Student: Here is the target, a DUF413 domain-containing protein from Gammaproteobacteria: MSETAFRQGKKRFFDTKKFPRGFAKSGDFTLAEEDILTRYGDTMLGLESGELQPENADEEHFLKVLANPELAENKLEKAWFVVGVIFNAIRLV
And here is the starting antibody Fv, VH then VL: VH: EVQLVESGGGLVQPDGSLRLSCAVSGYIITSNDNFNWIRQTPGKGLEWVASVYVDDYTNYNPSVKGRITISRDGSKNTFYLQMNSLRAEDTAVYYCAKTSILYLLFWLDVWGQGTLVTVSS VL: DIQLTQSPSSLSASVGDRVTITCRASKSISEYGYNNLNWYQQKPGRAPKLLIYAVDELQSGVPSRFSGSGSGTHFTLTISSLQPEDFATYYCQQYPYGTWTFGQGTKVEIK

Predicted complex (target, then binder):
Amino acid sequence: MSETAFRQGKKRFFDTKKFPRGFAKSGDFTLAEEDILTRYGDTMLGLESGELQPENADEEHFLKVLANPELAENKLEKAWFVVGVIFNAIRLV
Amino acid sequence: EVQLVESGGGLVQPDGSLRLSCAVSGYIITSNDNFNWIRQTPGKGLEWVASVYVDDYTNYNPSVKGRITISRDGSKNTFYLQMNSLRAEDTAVYYCAKTSILYLLFWLDVWGQGTLVTVSS
Amino acid sequence: DIQLTQSPSSLSASVGDRVTITCRASKSISEYGYNNLNWYQQKPGRAPKLLIYAVDELQSGVPSRFSGSGSGTHFTLTISSLQPEDFATYYCQQYPYGTWTFGQGTKVEIK
């Protein structure tokens, strides 16, 4: 974590619709994944939506990984995919 | 309203080249916008051709690899498809389409009206 | 590679009929995008139009008579009461591993 240029979010990241009791209490995430999502999730969502523009190579790589998941290479990127898998599983039973 | 308008289609001889354009209106494209070319033939349906992502990262259908290049020009709010070494099987209506993403769910929410490419022998 | 197969390839129906179209994926992608199944409507001479994204989410402006369901390798599009403007070709689509994959289409015609 301390070795990434990825911007931390300006606020702790929550998704109150899907995880009303937070990531840690859902049972779906490891402690490391919860920490990543809480600190970086707001930035990851903003980059994904286009609200934020990438400001460094780590953020540019994240956007490339969205387009091609086989490029994922770090825990931050992999934690975001865990959100995607869980989100899809919740919606589809 | 976001709109996509393709142009540059037409009749071309085999082994020839053609450049298609996709003009974007309703907003100014950013480095995070993802765009695609999809083609359609009467009996073969919809086929993905190429995608362009952040900072010109690109991905291509293997069937067109080496002959087709997608690119963007932010100063003209436009995307391009350069097609070389054209073959009869490249005859199709070519659409550009914009990607939307949410929580790693991907879909094509805005499509252009299409431009016809005919490769005649 | 993922292959999407729609059933039926075509059908004839009357206004007011309930119509169900299925889309079957050749395999499930459990880690990425396996639930990212979308439906498009295309009328003759027109571009495809997004109808449903994320299996069951209606795009803005799409009538509530359209619904989607499914998971894994089996997905359905249902039109509860077919209207004259619904006669079209319908395509399912997934985005496995950075590629856009479409079903072959289902043409819905007037009986």
What does the binding site look like?

Tutor: It is mostly helical and greasy, with Leu45, Leu63, Leu66, Trp80, Phe81, Val83 and Phe87, plus charged residues at its edges such as Asp15, Glu48, Lys64 and Arg91. VH Tyr103, in CDR-H3, packs on Trp80, Val83 and Phe87 and hydrogen-bonds to Asp15. VL Asp56 and Glu57, in CDR-L2, form salt bridges with Arg91. Numbering runs sequentially along each chain. Every structure and outcome here is a model's prediction, with no assay behind it, so whether any of these designs really binds is unknown.

Student: The first variant is VL N35Y/G98D. What did those residues do?

Tutor: VL Asn35, in CDR-L1, packs on the target's Asn88 and Leu92; VL Gly98, in CDR-L3, only grazes Ala67. Predicted affinity falls sharply, and the starting design remains the running best. The model settles on no reliable binding arrangement, so there are no new contacts to read. Both substitutions add bulk, which may be hard to fit here, but the pair can't say which one matters.

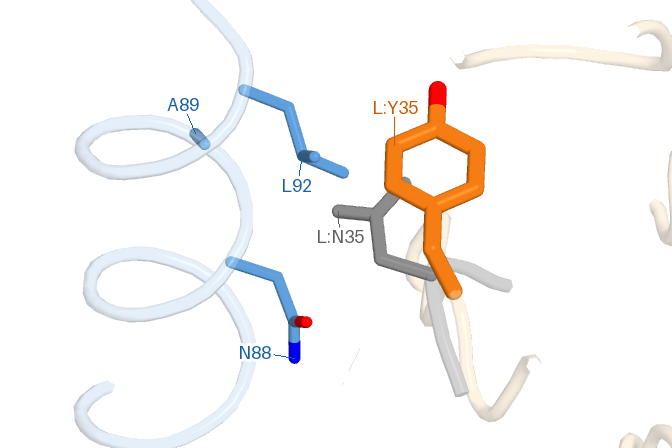
VL N35Y near the target's Asn88, Ala89 and Leu92, with the old side chain gray, the new one orange and the target blue. Dashes in these pictures mark polar contacts in a single prediction; the text counts only contacts that most of the models share.

Student: Next is VH Y57Q/Y103L, which removes two tyrosines.

Tutor: VH Tyr57, in CDR-H2, packs on Ala67 and hydrogen-bonds to Asn68. VH Tyr103 has the contacts I described, plus a backbone hydrogen bond to Glu48. The variant scores far below the running best, which stays. Again no trustworthy pose emerges. Leucine is greasy but has neither ring nor hydroxyl, so the loss of tyrosine's mixed character may contribute, alongside whatever Gln57 does.

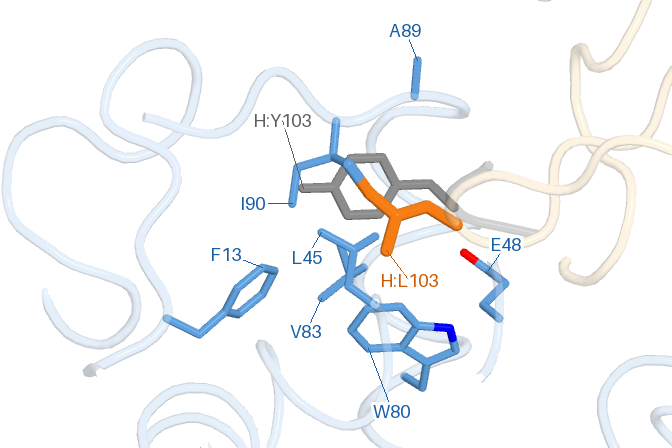
VH Y103L among the target's Leu45, Glu48, Trp80 and Val83.

Student: Then VH L105Q with VL Y34R?

Tutor: VH Leu105, in CDR-H3, packs on Phe87 and Asn88, while VL Tyr34, in CDR-L1, makes slight contact with Val85. The pair is predicted to be advantageous and becomes the running best. Gln105 keeps the packing on Phe87 and gains a hydrogen bond to Asn88, and Arg34 makes a backbone hydrogen bond to Asn88. Elsewhere, VH Tyr103 now packs on Phe13, and VL Glu57 forms a salt bridge with Lys18. A polar side chain probably suits Asn88 better than leucine, though the two substitutions aren't separated.

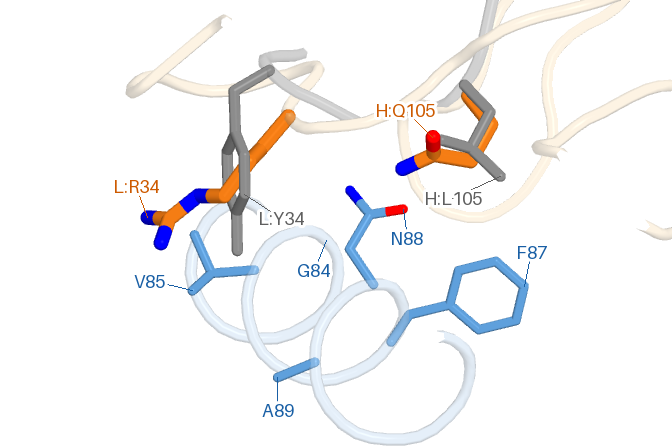
VL Y34R and VH L105Q around the target's Val85, Phe87 and Asn88.

Student: On that design, VH L102P/VL Y32L.

Tutor: VH Leu102, in CDR-H3, lightly touches Leu45 and Glu48. VL Tyr32, in CDR-L1, packs on Pro69 and Phe81. Predicted affinity drops a long way, so the running best is unchanged. The interface can't be modelled with confidence. Proline is rigid and may disturb the CDR-H3 loop, but the leucine could share the blame.

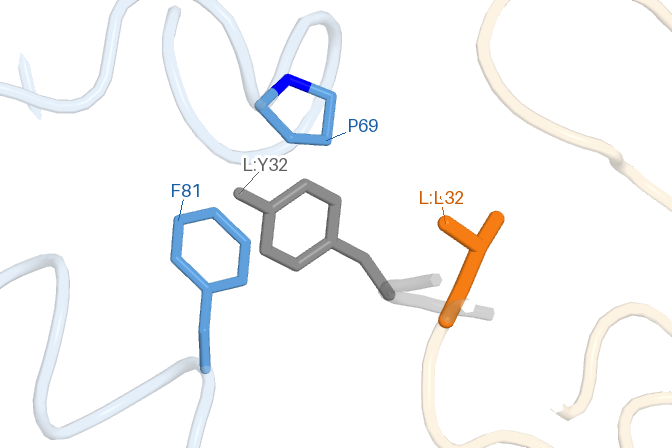
VL Y32L, laid onto the earlier design's pose, beside the target's Pro69 and Phe81.

Student: VH L102P comes back, now with VH Y103R. What does Tyr103 touch by this point?

Tutor: A lot: it packs on Phe13, Asp15, Lys18, Phe19, Leu45, Trp80, Val83 and Phe87, and keeps its hydrogen bonds to Asp15 and Glu48. The double substitution is predicted to be severely damaging and is dropped. No dependable pose is left to inspect. Arginine puts a positive charge into a largely greasy pocket, a likely cost, but Pro102 is there too.

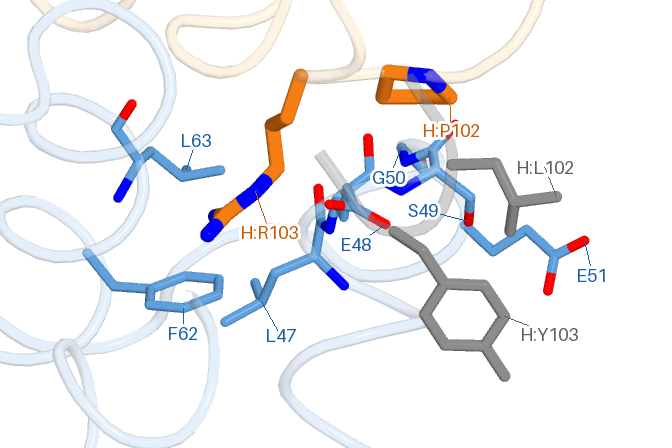
VH L102P and Y103R, laid onto the earlier design's pose, near the target's Leu47, Glu48 and Leu63.

Student: What about a negative charge there, VH Y103E, with VL G33E?

Tutor: The tyrosine's contacts are as before, and VL Gly33, in CDR-L1, only brushes Asn88. This variant scores far below the running best, which is kept. The model can't place it convincingly. A glutamate at 103 would sit among greasy side chains and near Asp15 and Glu48, so charge repulsion is a plausible factor, though Glu33 is not ruled out.

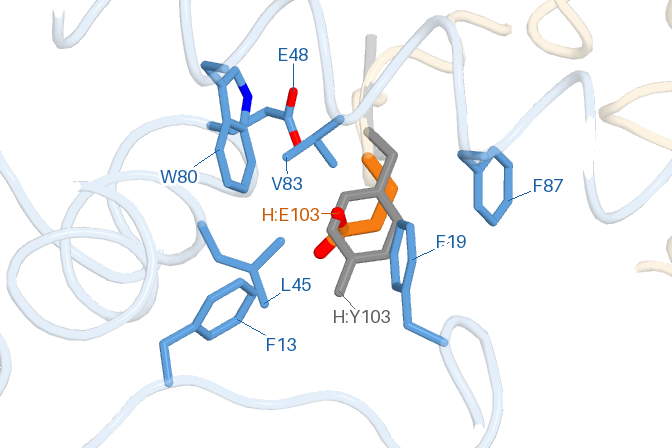
VH Y103E, laid onto the earlier design's pose, near the target's Phe13, Glu48, Trp80 and Phe87.

Student: And VH Y103D/L104R?

Tutor: VH Leu104, the next residue in CDR-H3, packs on Trp80, Phe81 and Gly84 and makes a backbone hydrogen bond to Glu48. Predicted affinity falls heavily, and the variant is discarded. The contacts can't be assigned. Two neighbouring residues that touch greasy surface both become charged, which probably costs packing; their shares can't be split.

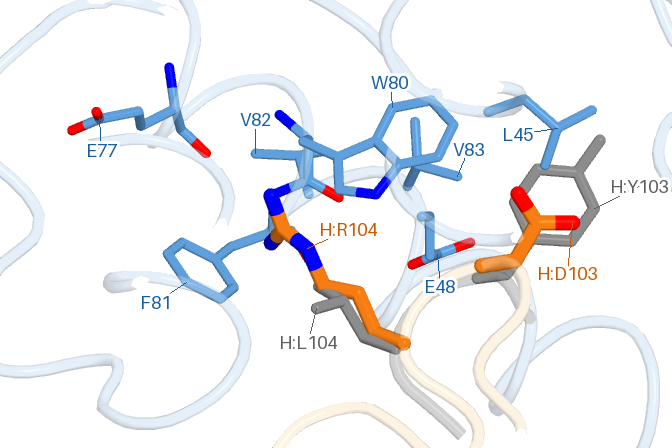
VH Y103D and L104R, laid onto the earlier design's pose, near the target's Leu45, Glu48, Trp80 and Phe81.

Student: VH Y103P/F106G removes two rings instead.

Tutor: Yes. VH Phe106, also in CDR-H3, packs on Leu66. The outcome is a large predicted loss, and the running best holds. Once more the modelled complex is too uncertain to interpret. Losing two aromatic side chains likely strips away packing, but which loss weighs more is open.

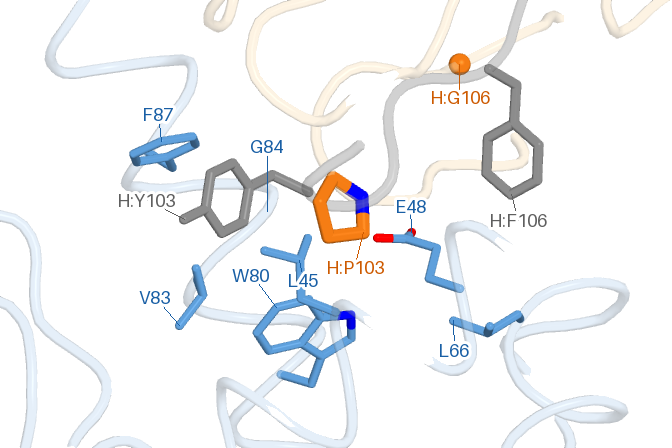
VH Y103P and F106G near the target's Glu48, Leu66, Trp80 and Phe87.

Student: Now a polar, uncharged choice: VH Y103Q with VL Y32G.

Tutor: VL Tyr32 still packs on Pro69 and Phe81 at this stage. The variant is predicted to be strongly damaging and goes no further. It yields no clear interface. Glutamine can hydrogen-bond but has no ring to set against Trp80 and Phe87, while Gly32 gives up a side chain altogether.

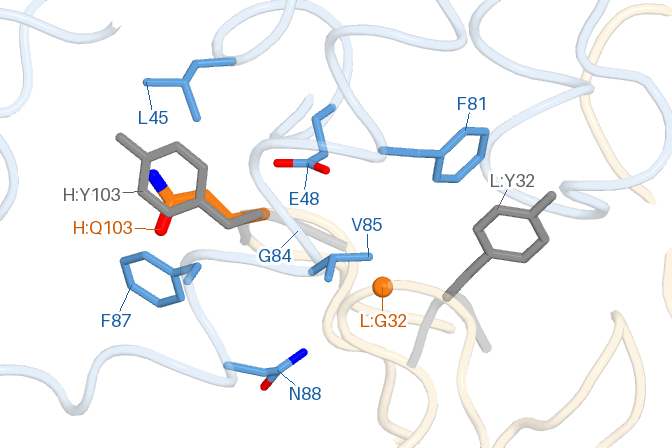
VH Y103Q and VL Y32G near the target's Leu45, Glu48, Phe81 and Phe87.

Student: Moving to CDR-H2: VH D55W, with VL N35F.

Tutor: VH Asp55 forms a salt bridge with Lys64 but lies close to Glu60, a like charge. VL Asn35 now packs on Leu92 alone. Predicted affinity falls, clearly but less drastically than in the earlier losses, and the running best stays. Trp55 makes only faint contact with Pro54 and Leu63, whereas Phe35 packs on both Asn88 and Leu92. Losing the Lys64 salt bridge may explain part of the drop.

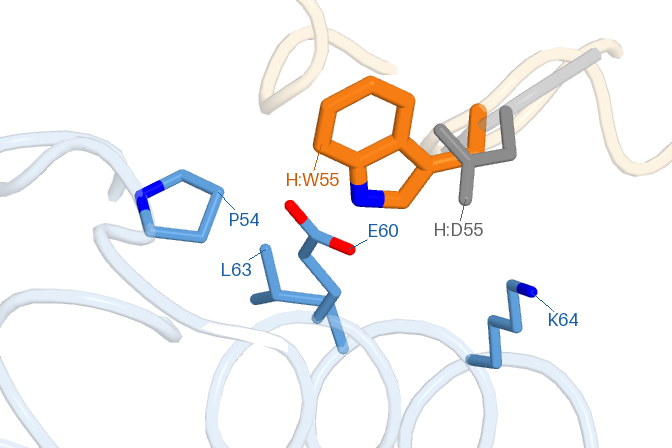
VH D55W near the target's Pro54, Glu60, Leu63 and Lys64.

Student: VH Y103H keeps a ring. It comes with VL D56N.

Tutor: VL Asp56 has its salt bridge with Arg91, and Tyr103 its usual broad contacts. The pair scores far below the running best and is set aside. No firm pose comes out. Histidine's ring is smaller and more polar than tyrosine's, which may not suit this greasy pocket, but Asn56 also removes a charge facing Arg91.

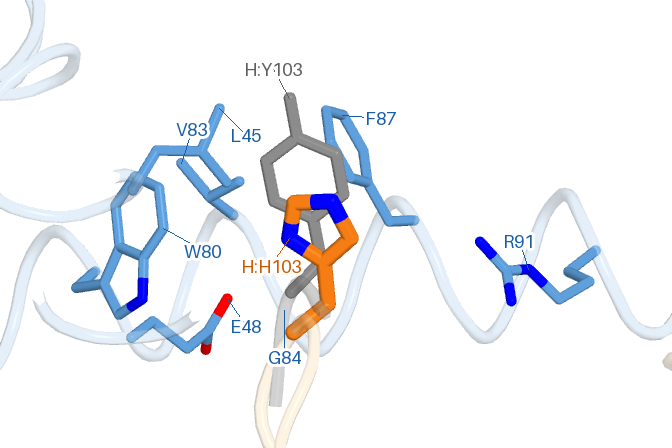
VH Y103H near the target's Glu48, Trp80, Val83 and Phe87.

Student: Then VL D56N returns with VL Y32F.

Tutor: The old residues are the same: Tyr32 on Pro69 and Phe81, Asp56 bridged to Arg91. This time predicted affinity rises, and both substitutions are carried forward in a new running best. Phe32 packs on Pro69, Phe81 and Val85. Asn56 swaps the salt bridge for hydrogen bonds to Arg91, including its backbone. The extra greasy contact may help. Asn56 is evidently acceptable in this setting, which makes His103 the likelier problem in the previous variant.

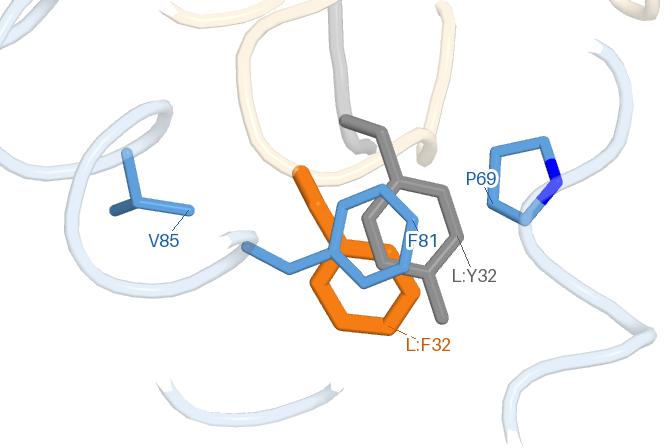
VL Y32F near the target's Pro69, Phe81 and Val85.

Student: Next, two glycines: VH N32G/L104G.

Tutor: VH Asn32, in CDR-H1, hydrogen-bonds to the backbone of Leu47 and Leu52 and packs on Pro54 and Leu63. Leu104 has the contacts described earlier. The variant is predicted to be highly damaging and is rejected. The pose shifts: Gly32 has no lasting contact, and Gly104 retains only its backbone hydrogen bond to Glu48. VH Thr30 loses its hydrogen bond to Gln53, and Tyr103 its packing on Lys18 and Phe19. Glycine has no side chain to replace what was there, a likely cause at both positions.

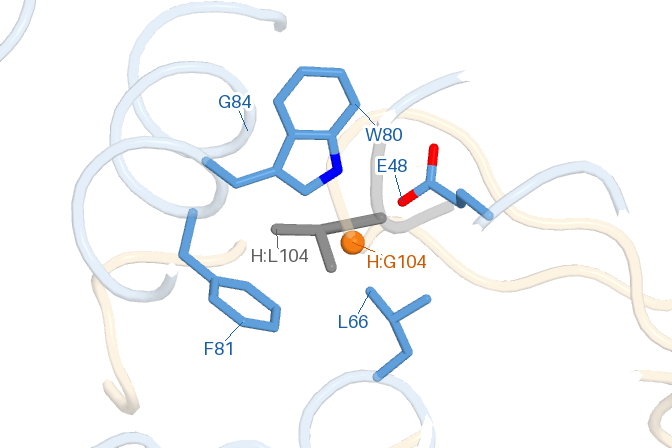
VH L104G near the target's Glu48, Leu66, Trp80 and Phe81.

Student: VH D55V with VL F32K?

Tutor: In this design Asp55 has just its uneasy closeness to Glu60, and Phe32 packs on Pro69, Phe81 and Val85. The pair is predicted to be advantageous and becomes the running best. Val55 makes no lasting contact, and Lys32 only skims Phe81 and Val85, but VL Tyr97, in CDR-L3, now packs on Pro69. Removing the negative charge near Glu60 may help; the contacts don't explain why Lys32 is accepted.

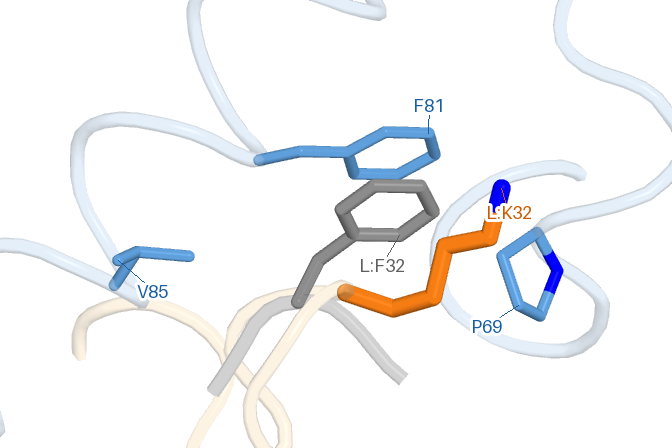
VL F32K near the target's Pro69, Phe81 and Val85.

Student: And VH V54W/L102R?

Tutor: VH Val54, in CDR-H2, packs on Leu63 and Lys64, and Leu102 lightly touches Leu45, Glu48 and Phe87. Predicted affinity falls, a plain loss rather than a collapse, so the running best stands. Trp54 packs on Leu63, Leu66 and Ala67, Val55 picks up Lys64, and Arg102 just touches Asp15, Leu45 and Glu48. However, Asn32 loses its hydrogen bond to Leu47 and its packing on Leu63, and Tyr103 its packing on Lys18. The bulky tryptophan may crowd its neighbours, though Arg102 could contribute.

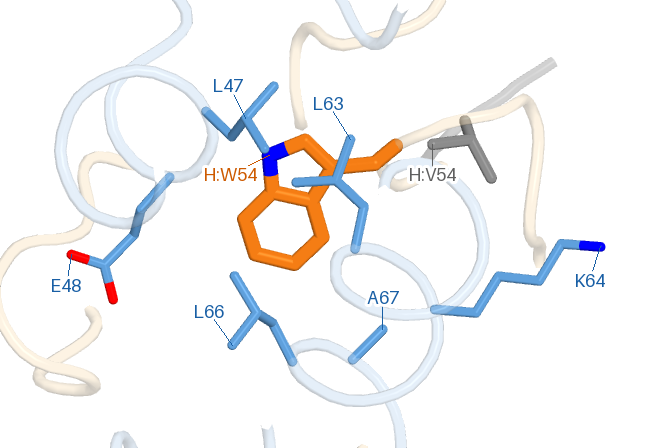
VH V54W near the target's Leu63, Lys64, Leu66 and Ala67.

Student: So which design finishes on top?

Tutor: The VH D55V/VL F32K variant, which also carries VH L105Q, VL Y34R and VL D56N. It is predicted to be far better than the start, with a confident modelled interface. Its sequence, VH then VL: VH: EVQLVESGGGLVQPDGSLRLSCAVSGYIITSNDNFNWIRQTPGKGLEWVASVYVVDYTNYNPSVKGRITISRDGSKNTFYLQMNSLRAEDTAVYYCAKTSILYLQFWLDVWGQGTLVTVSS VL: DIQLTQSPSSLSASVGDRVTITCRASKSISEKGRNNLNWYQQKPGRAPKLLIYAVNELQSGVPSRFSGSGSGTHFTLTISSLQPEDFATYYCQQYPYGTWTFGQGTKVEIK

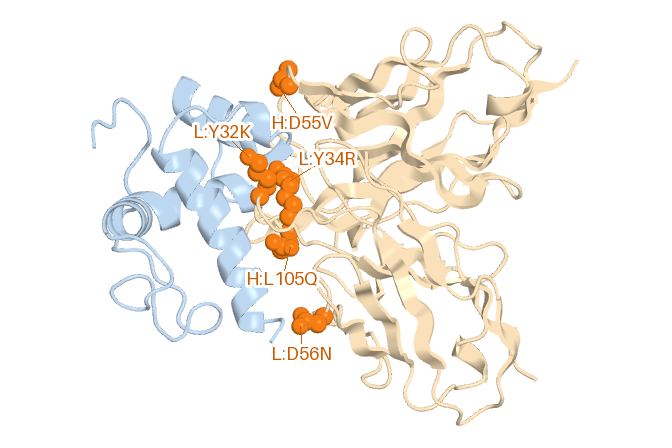
The whole final complex, with the target pale blue, the binder pale orange and the side chains that differ from the start as orange spheres.

Student: What does this target want from a binder?

Tutor: The predictions favor a large aromatic residue with a hydroxyl at VH 103, reaching the pocket around Trp80, Val83 and Phe87 and hydrogen-bonding to Asp15. Leu, Arg, Glu, Asp, Pro, Gln and His there all came with large predicted losses, always alongside another substitution. Beside it, they favor keeping Leu104 greasy and, more tentatively, Leu102 and Phe106; proline at 102 appears only in failed pairs. Asn32 seems worth keeping for its hydrogen bonds to the target's backbone, and a modest Val54 looks safer than tryptophan.

At the edges, polarity is welcome: Gln105 meets Asn88, and VL Asn56 and Glu57 hold Arg91. VL Arg34 arrived with Gln105, so their credit is shared. VL 32 looks flexible, since Phe and Lys both appear in improved pairs, while Leu and Gly were tried only beside doubtful CDR-H3 changes. At VH 55, a small neutral valine fared better than tryptophan, again in pairs. What the predictions advise against is charge or lost side chains in the middle of CDR-H3, and added bulk where the fit is already close.